# Editing an antibody against a mycoredoxin

The target is a mycoredoxin from Chloroflexota, possibly one domain of the protein: MKNNITIYGAYWCPDCRRSKRFLSEYQIAYNWIDIEQDDEARAYVEKLNHGKRIIPTITFGDGSFLVEPSNAELAKKLNLATQDAHSFHDVTIIGAGRPG

The starting binder is an antibody Fv, numbered sequentially along each chain: VH: EVKLHQSGAELVNPGASVKISCKAPGYTSTKSYMEWVKQRPGHGLEWIGEIQLEKGKINYNEKFKDKATFTADTSSNTAYMQLSSLTSDDSAVYYCAKMSEGYWGQGTTVTVSS VL: DIELTQSPSSMYASLGERVTITCKASQDILNYLNWFQQKPGKSPKTLIYHADKLGDGVPSRFSGSGSGQDYSLIISSLEFEDMGIYYCLQELDTPFTFGGGTKLELK

The two are predicted to dock like this:
């Protein structure tokens, strides 16, 4: 199955780096578009988000998109089997508060 | 130019606690994280952890989870780090930083007497 | 944890010389690599963020390059004010980690 995945975001955005890391750890190819350097991409993100510039916005080959998805939502969208913590170190850290 | 302002130097006894403040200008992003960094002479730089002022999300370096406690006051745009059960190994310069924005505090020297 | 190995740990260089400092990561860090300069008694100063983006107010003689696991900081023509210690930092995955530093001294 070919996934034409595009992440629209910005380098300063922590949620953007989380999604890039998740896809890279699963060896899933994606296109990265920095909306601060691309006026057409920024307008497209705003169109998908009813005028709001919300990042990351992640588009898929089937024409769907997710906005600010968690790693679990990405895994579900891509039909990935989510395993224990050592297979998804970032999901464990992001999805659970540490006792402090 | 220093954009983050930290509280002053501390001289403290072993076993005590200290609380370091870090005030950010109101124009800085509340979605980015405030980072805390430890520097000892000859030991380089160590990341202690981070707090996001807007939502209060905290990530600790596991090495420091029983040493450091982060809080924040969003109304004053100030982050705090409390260091507990101080030992001589905690003597260091501590920095706050908004690394994604390139801002660093001036540093706070903590000296734990022997 | 992601390890960063800086090379060299120290070096001497002459004014006007081109200086290159390297930072190797233990895994792909997706260009989430920053460079800082620190002078004695001073706060760190960000030079380069996200591998190759010049920080605000940083002289254009500084540049960054690299991708994947291999990154470099370049000073095209060394000036006296560039003496100090240089660090790399990865911001891909917590705990964020620093390189061991490179002390740059005048030859």
């Amino acid at each position: 199955m070919k996934n034409n995945i595009t992440i629209y975001g910005a380098y300063w955005c922590p949620d953007c780096r989380r999604s890039k890391r998740f896809l890279s750890e699963y060896q899933i190819a994606y296109n990265w578009i920095d909306i601060e350097q691309d006026d057409e991409a920024r307008a497209y993100v705003e169109k998908l988000n009813h005028g709001k510039r919300i990042i990351p916005t992640i588009t898929f080959g089937d024409g769907s998109f997710l906005v600010e998805p968690s790693n679990a939502e990405l895994a579900k969208k891509l039909n990935l089997a989510t395993q224990d913590a050592h297979s998804f170190h970032d999901v464990t850290i992001i999805g659970a508060g540490r006792p402090g | 130019e220093v954009k983050l302002h930290q509280s002053g130097a501390e001289l403290v006894n072993p076993g005590a606690s200290v609380k370091i403040s870090c005030k950010a200008p109101g124009y800085t992003s509340t979605k980015s994280y405030m980072e805390w960094v430890k520097q000892r002479p000859g030991h380089g730089l160590e990341w202690i952890g981070e707090i996001q002022l807007e939502k209060g999300k905290i990530n600790y370096n596991e090495k420091f989870k029983d040493k450091a406690t982060f809080t924040a006051d969003t109304s004053s745009n100030t982050a705090y780090m409390q260091l507990s059960s101080l030992t001589s190994d905690d003597s260091a310069v501590y920095y706050c930083a908004k690394m994604s924005e390139g801002y660093w505090g001036q540093g706070t020297t903590v000296t734990v007497s022997s | 944890d992601i390890e960063l190995t800086q090379s060299p740990s120290s070096m001497y260089a002459s004014l006007g010389e081109r200086v290159t400092i390297t930072c190797k990561a233990s895994q792909d860090i997706l260009n989430y690599l920053n460079w800082f300069q620190q002078k004695p008694g001073k706060s760190p100063k960000t030079l380069i963020y996200h591998a190759d983006k010049l920080g605000d107010g940083v002289p254009s003689r500084f540049s960054g390059s690299g991708s994947g696991q291999d990154y470099s900081l370049i000073i095209s023509s060394l000036e006296f004010e560039d003496m100090g210690i240089y660090y790399c930092l990865q911001e891909l995955d917590t705990p964020f980690t620093f390189g061991g530093g490179t002390k740059l001294e005048l030859k």

The target site includes loop residues Tyr11, Trp12 and Arg53, and a helical stretch bearing Pro14, Asp15, Arg17, Lys20, Arg21 and Ser24. Initially the heavy chain touches Pro14, while the light chain covers Tyr11 and the helix's basic side chains.

Every structure and effect on binding here comes from computation rather than experiment. Each round edits the current lead, at first the starting design, and only improvements are carried forward.

## Phenylalanine in place of heavy-chain Tyr33; arginine and isoleucine in place of light-chain Leu30 and Thr94

How do these edits in CDR-H1, CDR-L1 and CDR-L3 fare?

Predicted affinity falls sharply, and no reliable pose emerges. In the current lead, Tyr33 rests on the target's Pro14, Leu30 meets its Lys20 and Ser24, and Thr94 makes no lasting contact. Arginine beside that lysine may be repelled, though no edit is isolated.

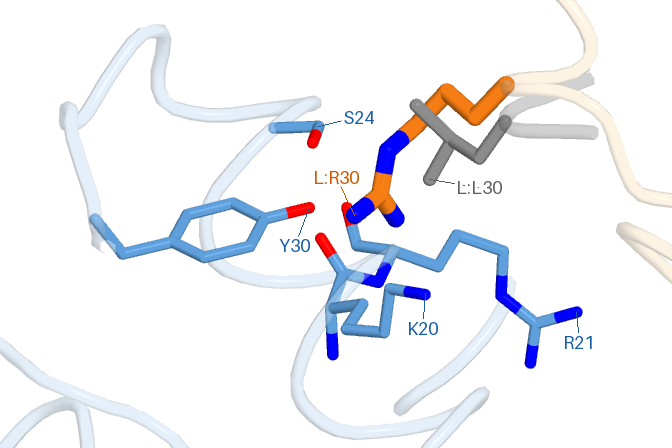
Arginine in place of light-chain Leu30, overlaid on the earlier pose near target Lys20, Arg21 and Ser24, with the old side chain gray, the new orange and target residues blue. Throughout, dashed lines are the polar contacts of just the one model drawn; the text follows the consensus of the predictions, so the two can differ.

## Isoleucine and leucine in place of light-chain Tyr32 and Phe96

What happens when two rings become aliphatic?

The pair is predicted to be severely damaging, leaving the pose uncertain. Tyr32 spans the target's Tyr11, Arg17 and Lys20, and Phe96 lies against Arg17. Smaller branched side chains probably cannot replace those flat surfaces.

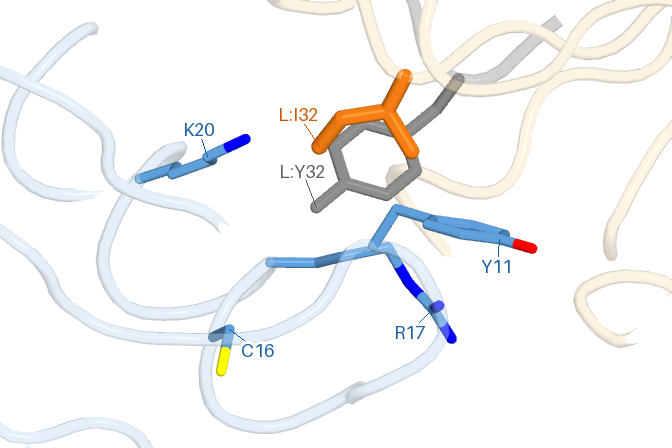
Isoleucine in place of light-chain Tyr32, with target Tyr11, Arg17 and Lys20.

## Isoleucine in place of light-chain Asp93

What does removing this CDR-L3 charge do?

The variant is less likely to bind, by the model, and has no dependable pose. Isoleucine cannot form aspartate's salt bridge with the target's Arg21, which seems to matter in this design.

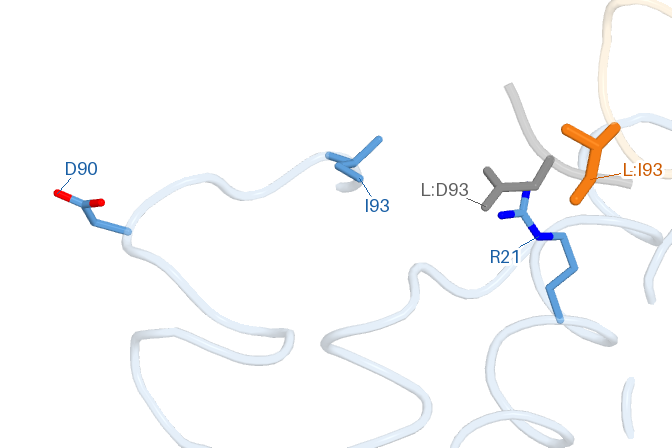
Isoleucine in place of light-chain Asp93, beside target Arg21.

## Phenylalanine in place of heavy-chain Lys31; tryptophan and aspartate in place of light-chain His50 and Glu91

How do two larger rings and a shorter acid perform?

The modelled interaction gets much weaker, without a settled pose. In the current lead, Lys31 grazes the target's Pro14, His50 lies against its Tyr11, and Glu91 forms a backbone hydrogen bond with its Arg17. Crowding by tryptophan is one possible cause.

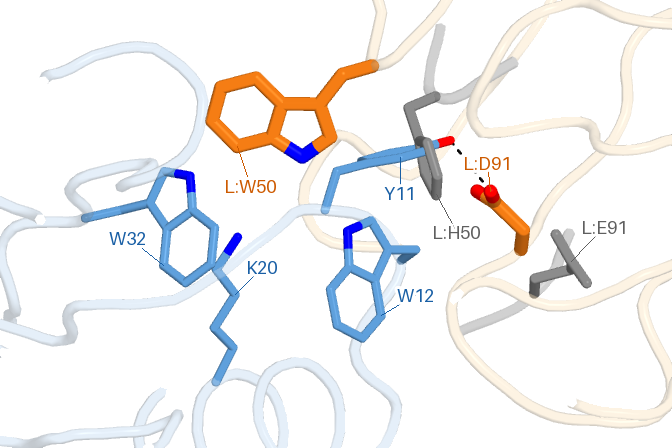
Aspartate and tryptophan in place of light-chain Glu91 and His50, near target Tyr11, Trp12 and Lys20.

## Isoleucine in place of heavy-chain Tyr33; tyrosine in place of light-chain Leu92

What follows when CDR-H1 loses a ring and CDR-L3 gains one?

Predicted affinity falls steeply. The edits disturb residues touching the target's Pro14 and Arg21, respectively, but with no trustworthy pose the cause stays unclear.

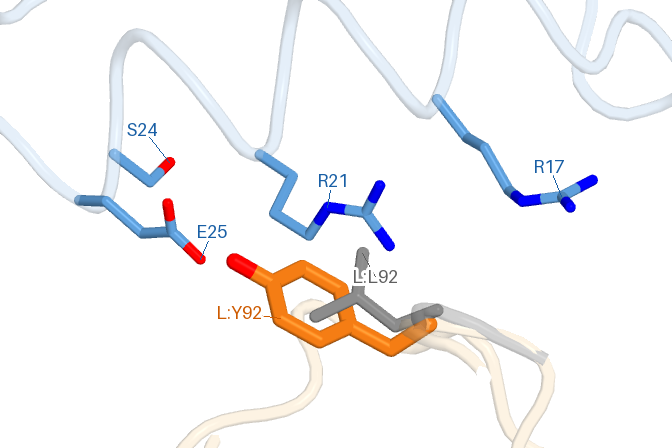
Tyrosine in place of light-chain Leu92, overlaid on the earlier pose near target Arg17, Arg21 and Ser24.

## Asparagine in place of heavy-chain Ser100; phenylalanine and alanine in place of light-chain Tyr32 and Asp93

How does the design respond to this trio?

It is far less likely to bind, by the model, and its placement is unresolved. Ser100 only brushes the target's Trp12. The other edits remove Tyr32's hydroxyl and the acid paired with the target's Arg21, and either loss could contribute.

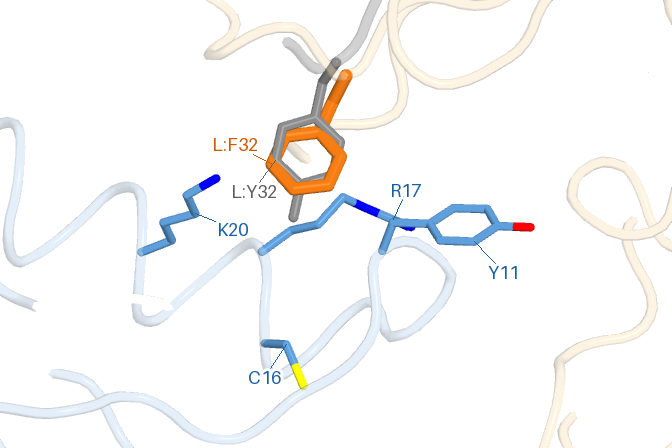
Phenylalanine in place of light-chain Tyr32, with target Tyr11, Arg17 and Lys20.

## Glutamine, histidine and aspartate in place of light-chain Glu91, Asp93 and Phe96

What does reworking CDR-L3 do?

The edits are predicted to be tolerated, with no clear gain, so the current lead stays. Gln91 keeps the backbone hydrogen bond to the target's Arg17, His93 hydrogen-bonds to its Arg21, and Asp96 loses phenylalanine's contact. New heavy-chain contacts, Lys57 with target Asp15 and Glu101 with target Trp12, may compensate.

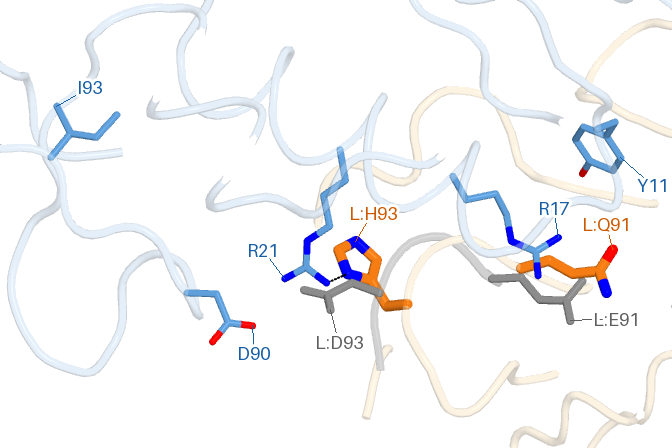
Histidine and glutamine in place of light-chain Asp93 and Glu91, near target Tyr11, Arg17 and Arg21.

## Tryptophan in place of heavy-chain Gln52

How does a large ring fare in CDR-H2?

It is predicted to be advantageous, and this variant becomes the current lead. Glutamine had no steady partner, whereas tryptophan lies against the target's Pro14, a ring well suited to aromatic packing. The pose shifts: heavy-chain Lys55 pairs with target Asp15 and Glu101 reaches target Trp12, while light-chain Leu30 leaves target Lys20.

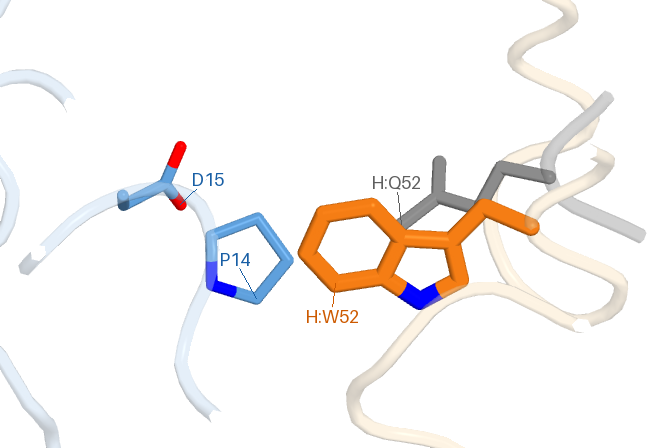
Tryptophan in place of heavy-chain Gln52, beside target Pro14 and Asp15.

## Leucine, serine and glutamine in place of light-chain Tyr32, Tyr49 and Glu91

What comes of changing two CDR residues and the framework's Tyr49?

The modelled interaction gets far weaker, and no pose is convincing. Both tyrosines pack against the target's Tyr11, and Tyr32 also hydrogen-bonds to its Lys20. Since Gln91 appeared in a tolerated variant, the lost rings are the likelier cause.

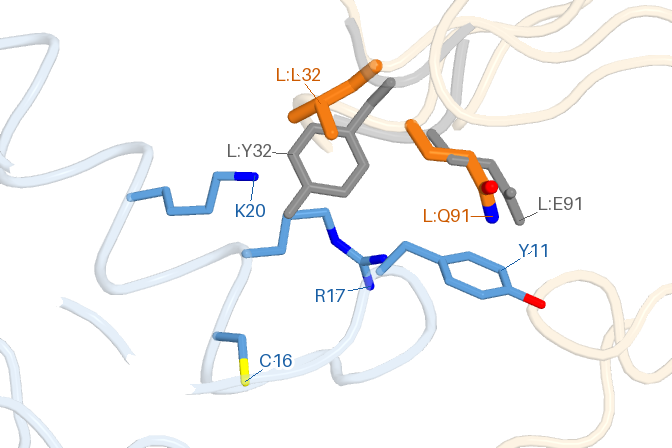
Leucine and glutamine in place of light-chain Tyr32 and Glu91, overlaid on the earlier pose near target Tyr11, Arg17 and Lys20.

## Tyrosine and isoleucine in place of heavy-chain Lys31 and Ser32; valine in place of light-chain Tyr49

How does a bulkier CDR-H1 combine with a smaller framework residue?

Predicted affinity falls. Tyr31 keeps lysine's contact with the target's Trp12 and adds Ile55 and the Arg53 backbone, but Ile32 and Val49 have no steady partners. The pose moves, and lost contacts with target Tyr11, Pro14 and Arg17 apparently outweigh the gains.

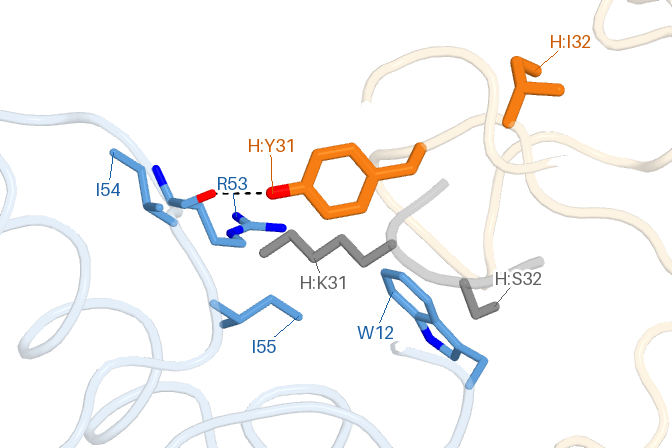
Tyrosine and isoleucine in place of heavy-chain Lys31 and Ser32, near target Trp12, Arg53 and Ile55, with the old binder overlaid on the new pose.

## Tryptophan in place of heavy-chain Glu101; phenylalanine and asparagine in place of light-chain His50 and Lys53

What do these CDR-H3 and CDR-L2 edits bring?

They are predicted to be damaging. Like their predecessors, Trp101 meets the target's Trp12, Phe50 meets its Tyr11, and Asn53 skims its Gln37, so the contacts do not explain the decline.

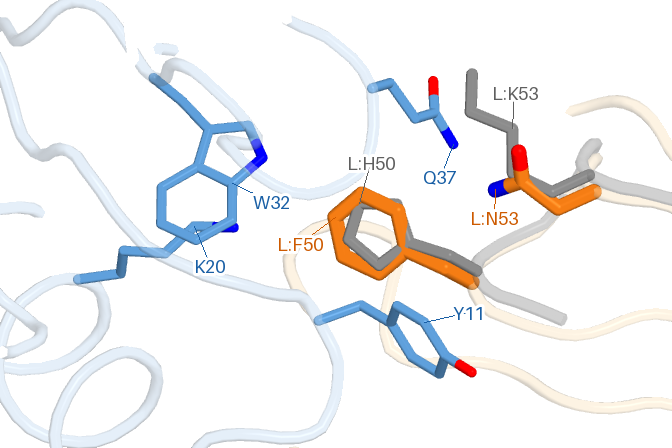
Phenylalanine and asparagine in place of light-chain His50 and Lys53, near target Tyr11 and Gln37.

## Proline in place of heavy-chain Trp52; tryptophan in place of light-chain Leu30

What if tryptophan moves from CDR-H2 to CDR-L1?

Binding becomes much less likely, by the model, with no firm pose. Proline removes the helpful indole from the target's Pro14 and may distort the loop. Trp30 might also be too bulky where leucine touches the target's Ser24.

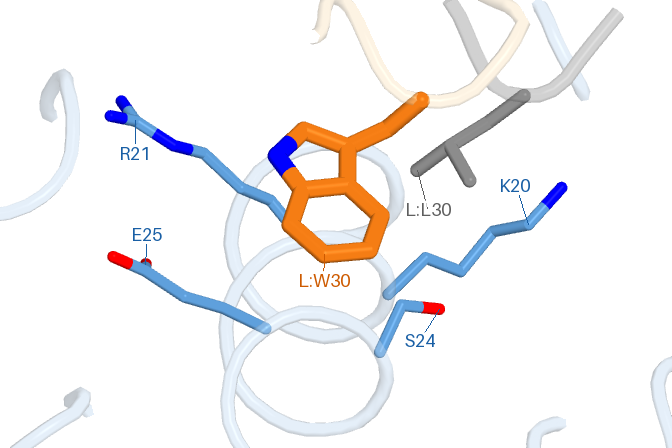
Tryptophan in place of light-chain Leu30, near target Lys20, Arg21 and Ser24.

## Leucine in place of light-chain His50

How does an aliphatic side chain do at this CDR-L2 position?

Predicted affinity falls a long way. Leucine still touches the target's Tyr11, and light-chain Leu30 regains target Lys20, but heavy-chain Lys55 and Glu101 lose target Asp15 and Trp12. Histidine's small polar ring may help position the whole antibody.

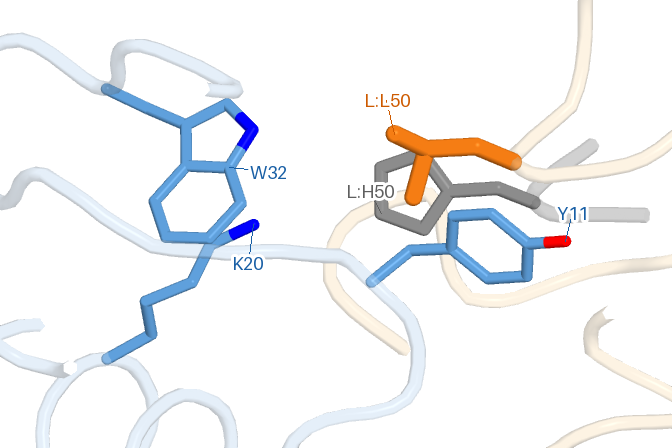
Leucine in place of light-chain His50, with target Tyr11, Lys20 and Trp32.

## Threonine in place of heavy-chain Tyr33; leucine in place of light-chain Gly55

What results from shrinking a CDR-H1 residue and enlarging one in CDR-L2?

The modelled interaction gets much stronger, giving a new current lead. Thr33 touches the target's Trp12 as well as Pro14, while position 55 still has no steady contact. In the shifted pose, heavy-chain Ser32 and Trp52 take over from Lys31 and Glu101 against Trp12. Heavy-chain Glu50 gains a salt bridge to target Arg17, as Lys55 loses its bridge to target Asp15. Threonine plausibly allows a closer fit, though leucine may act indirectly.

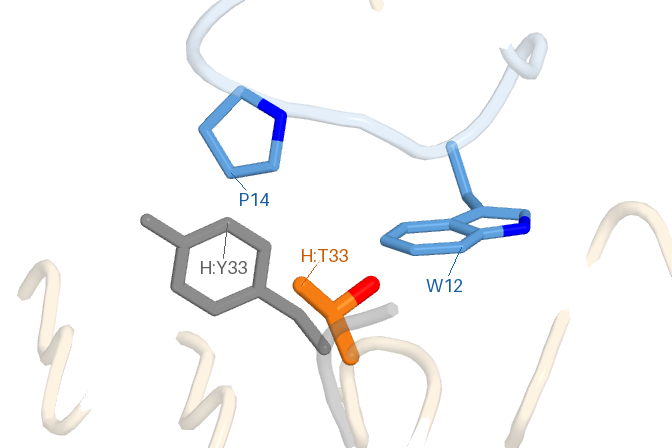
Threonine in place of heavy-chain Tyr33, beside target Trp12 and Pro14, with the old binder overlaid on the new pose.

## Asparagine, alanine and isoleucine in place of light-chain Asp52, Glu91 and Asp93

What does removing three acids do?

Predicted affinity rises, and this variant becomes the current lead. Ala91 packs against the target's Tyr11, which glutamate only grazed, and position 52 still lacks a partner. Ile93 gives up the salt bridge but lies along the target's Arg21, now joined by light-chain Leu30, while Leu92 loses a backbone hydrogen bond there. Ile93 alone was predicted to be damaging earlier, so its effect probably depends on the pose or accompanying edits.

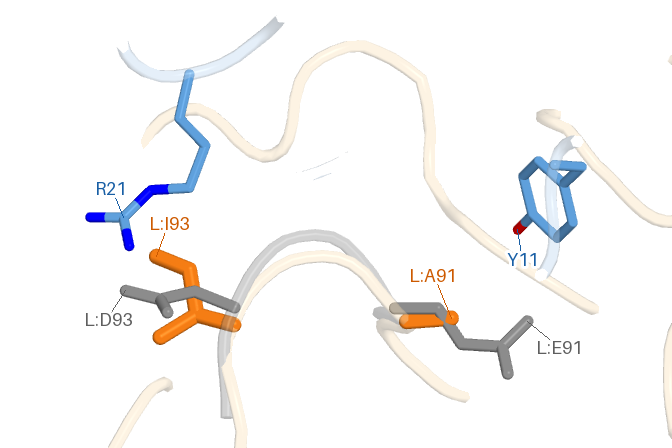
Isoleucine and alanine in place of light-chain Asp93 and Glu91, with target Tyr11 and Arg21.

## Tyrosine in place of heavy-chain Thr33; glycine and aspartate in place of light-chain Asn31 and Ile93

How do two reversions and a CDR-L1 glycine fare?

They are predicted to be highly damaging and are not kept. Asp93 restores the salt bridge to the target's Arg21, Tyr33 still touches its Trp12 and Pro14, and Gly31 loses a faint contact with its Tyr11. However, heavy-chain Lys31, Glu50 and Trp52 lose target Arg53, Arg17 and Cys13, respectively. Tyrosine's bulk may hold the heavy chain away.

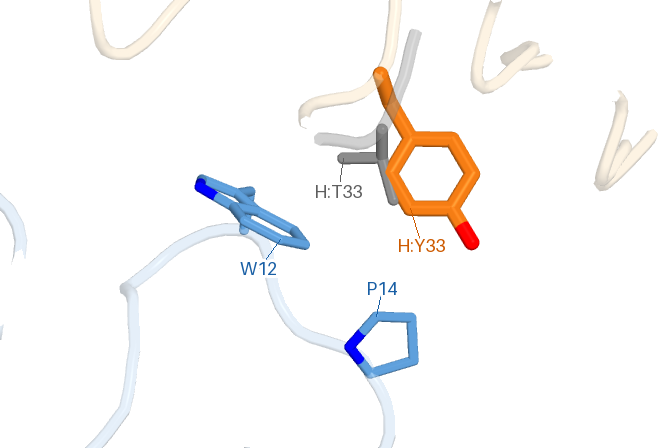
Tyrosine in place of heavy-chain Thr33, beside target Trp12 and Pro14.

## The resulting design

The best design carries heavy-chain Thr33 and Trp52 with light-chain Asn52, Leu55, Ala91 and Ile93. Its modelled interface is confident, and its predicted affinity is far above the starting design's.

Its sequence is: VH: EVKLHQSGAELVNPGASVKISCKAPGYTSTKSTMEWVKQRPGHGLEWIGEIWLEKGKINYNEKFKDKATFTADTSSNTAYMQLSSLTSDDSAVYYCAKMSEGYWGQGTTVTVSS VL: DIELTQSPSSMYASLGERVTITCKASQDILNYLNWFQQKPGKSPKTLIYHANKLLDGVPSRFSGSGSGQDYSLIISSLEFEDMGIYYCLQALITPFTFGGGTKLELK

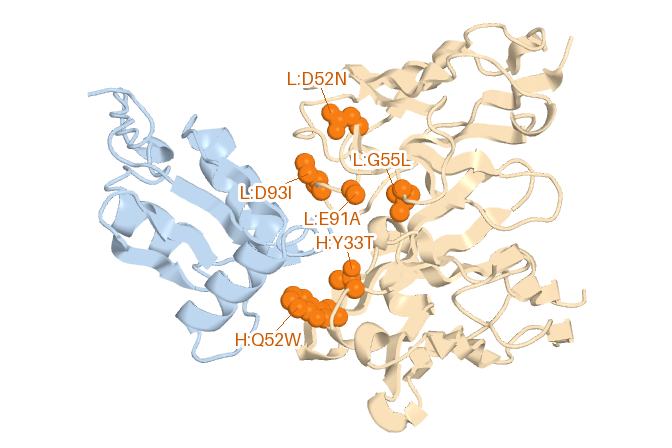
The final complex, with the target pale blue, the binder pale orange and side chains that differ from the start as orange spheres.

## What this target wants

Against the target's Trp12, Cys13 and Pro14, the predictions favor a large aromatic at heavy-chain position 52, probably with a small residue at 33. Around target Tyr11, they favor light-chain Tyr32, Tyr49 and His50, with compact Ala91 alongside.

Charges are complementary in the final model: heavy-chain Glu50, Glu54, Lys55 and Lys57 pair with target Arg17, Arg53, Glu68 and Asp15, respectively, although heavy-chain Glu101 sits near the like-charged target Glu36. Light-chain Phe96 also covers Arg17. Target Arg21 accepts nonpolar packing from light-chain Leu30, Leu92 and Ile93, though the starting design does better with aspartate at 93.

The predictions disfavor leucine at light-chain position 50. Less conclusively, because those edits came in groups, they argue against replacing the light-chain tyrosines around target Tyr11, enlarging light-chain Leu30, or restoring bulk at heavy-chain position 33.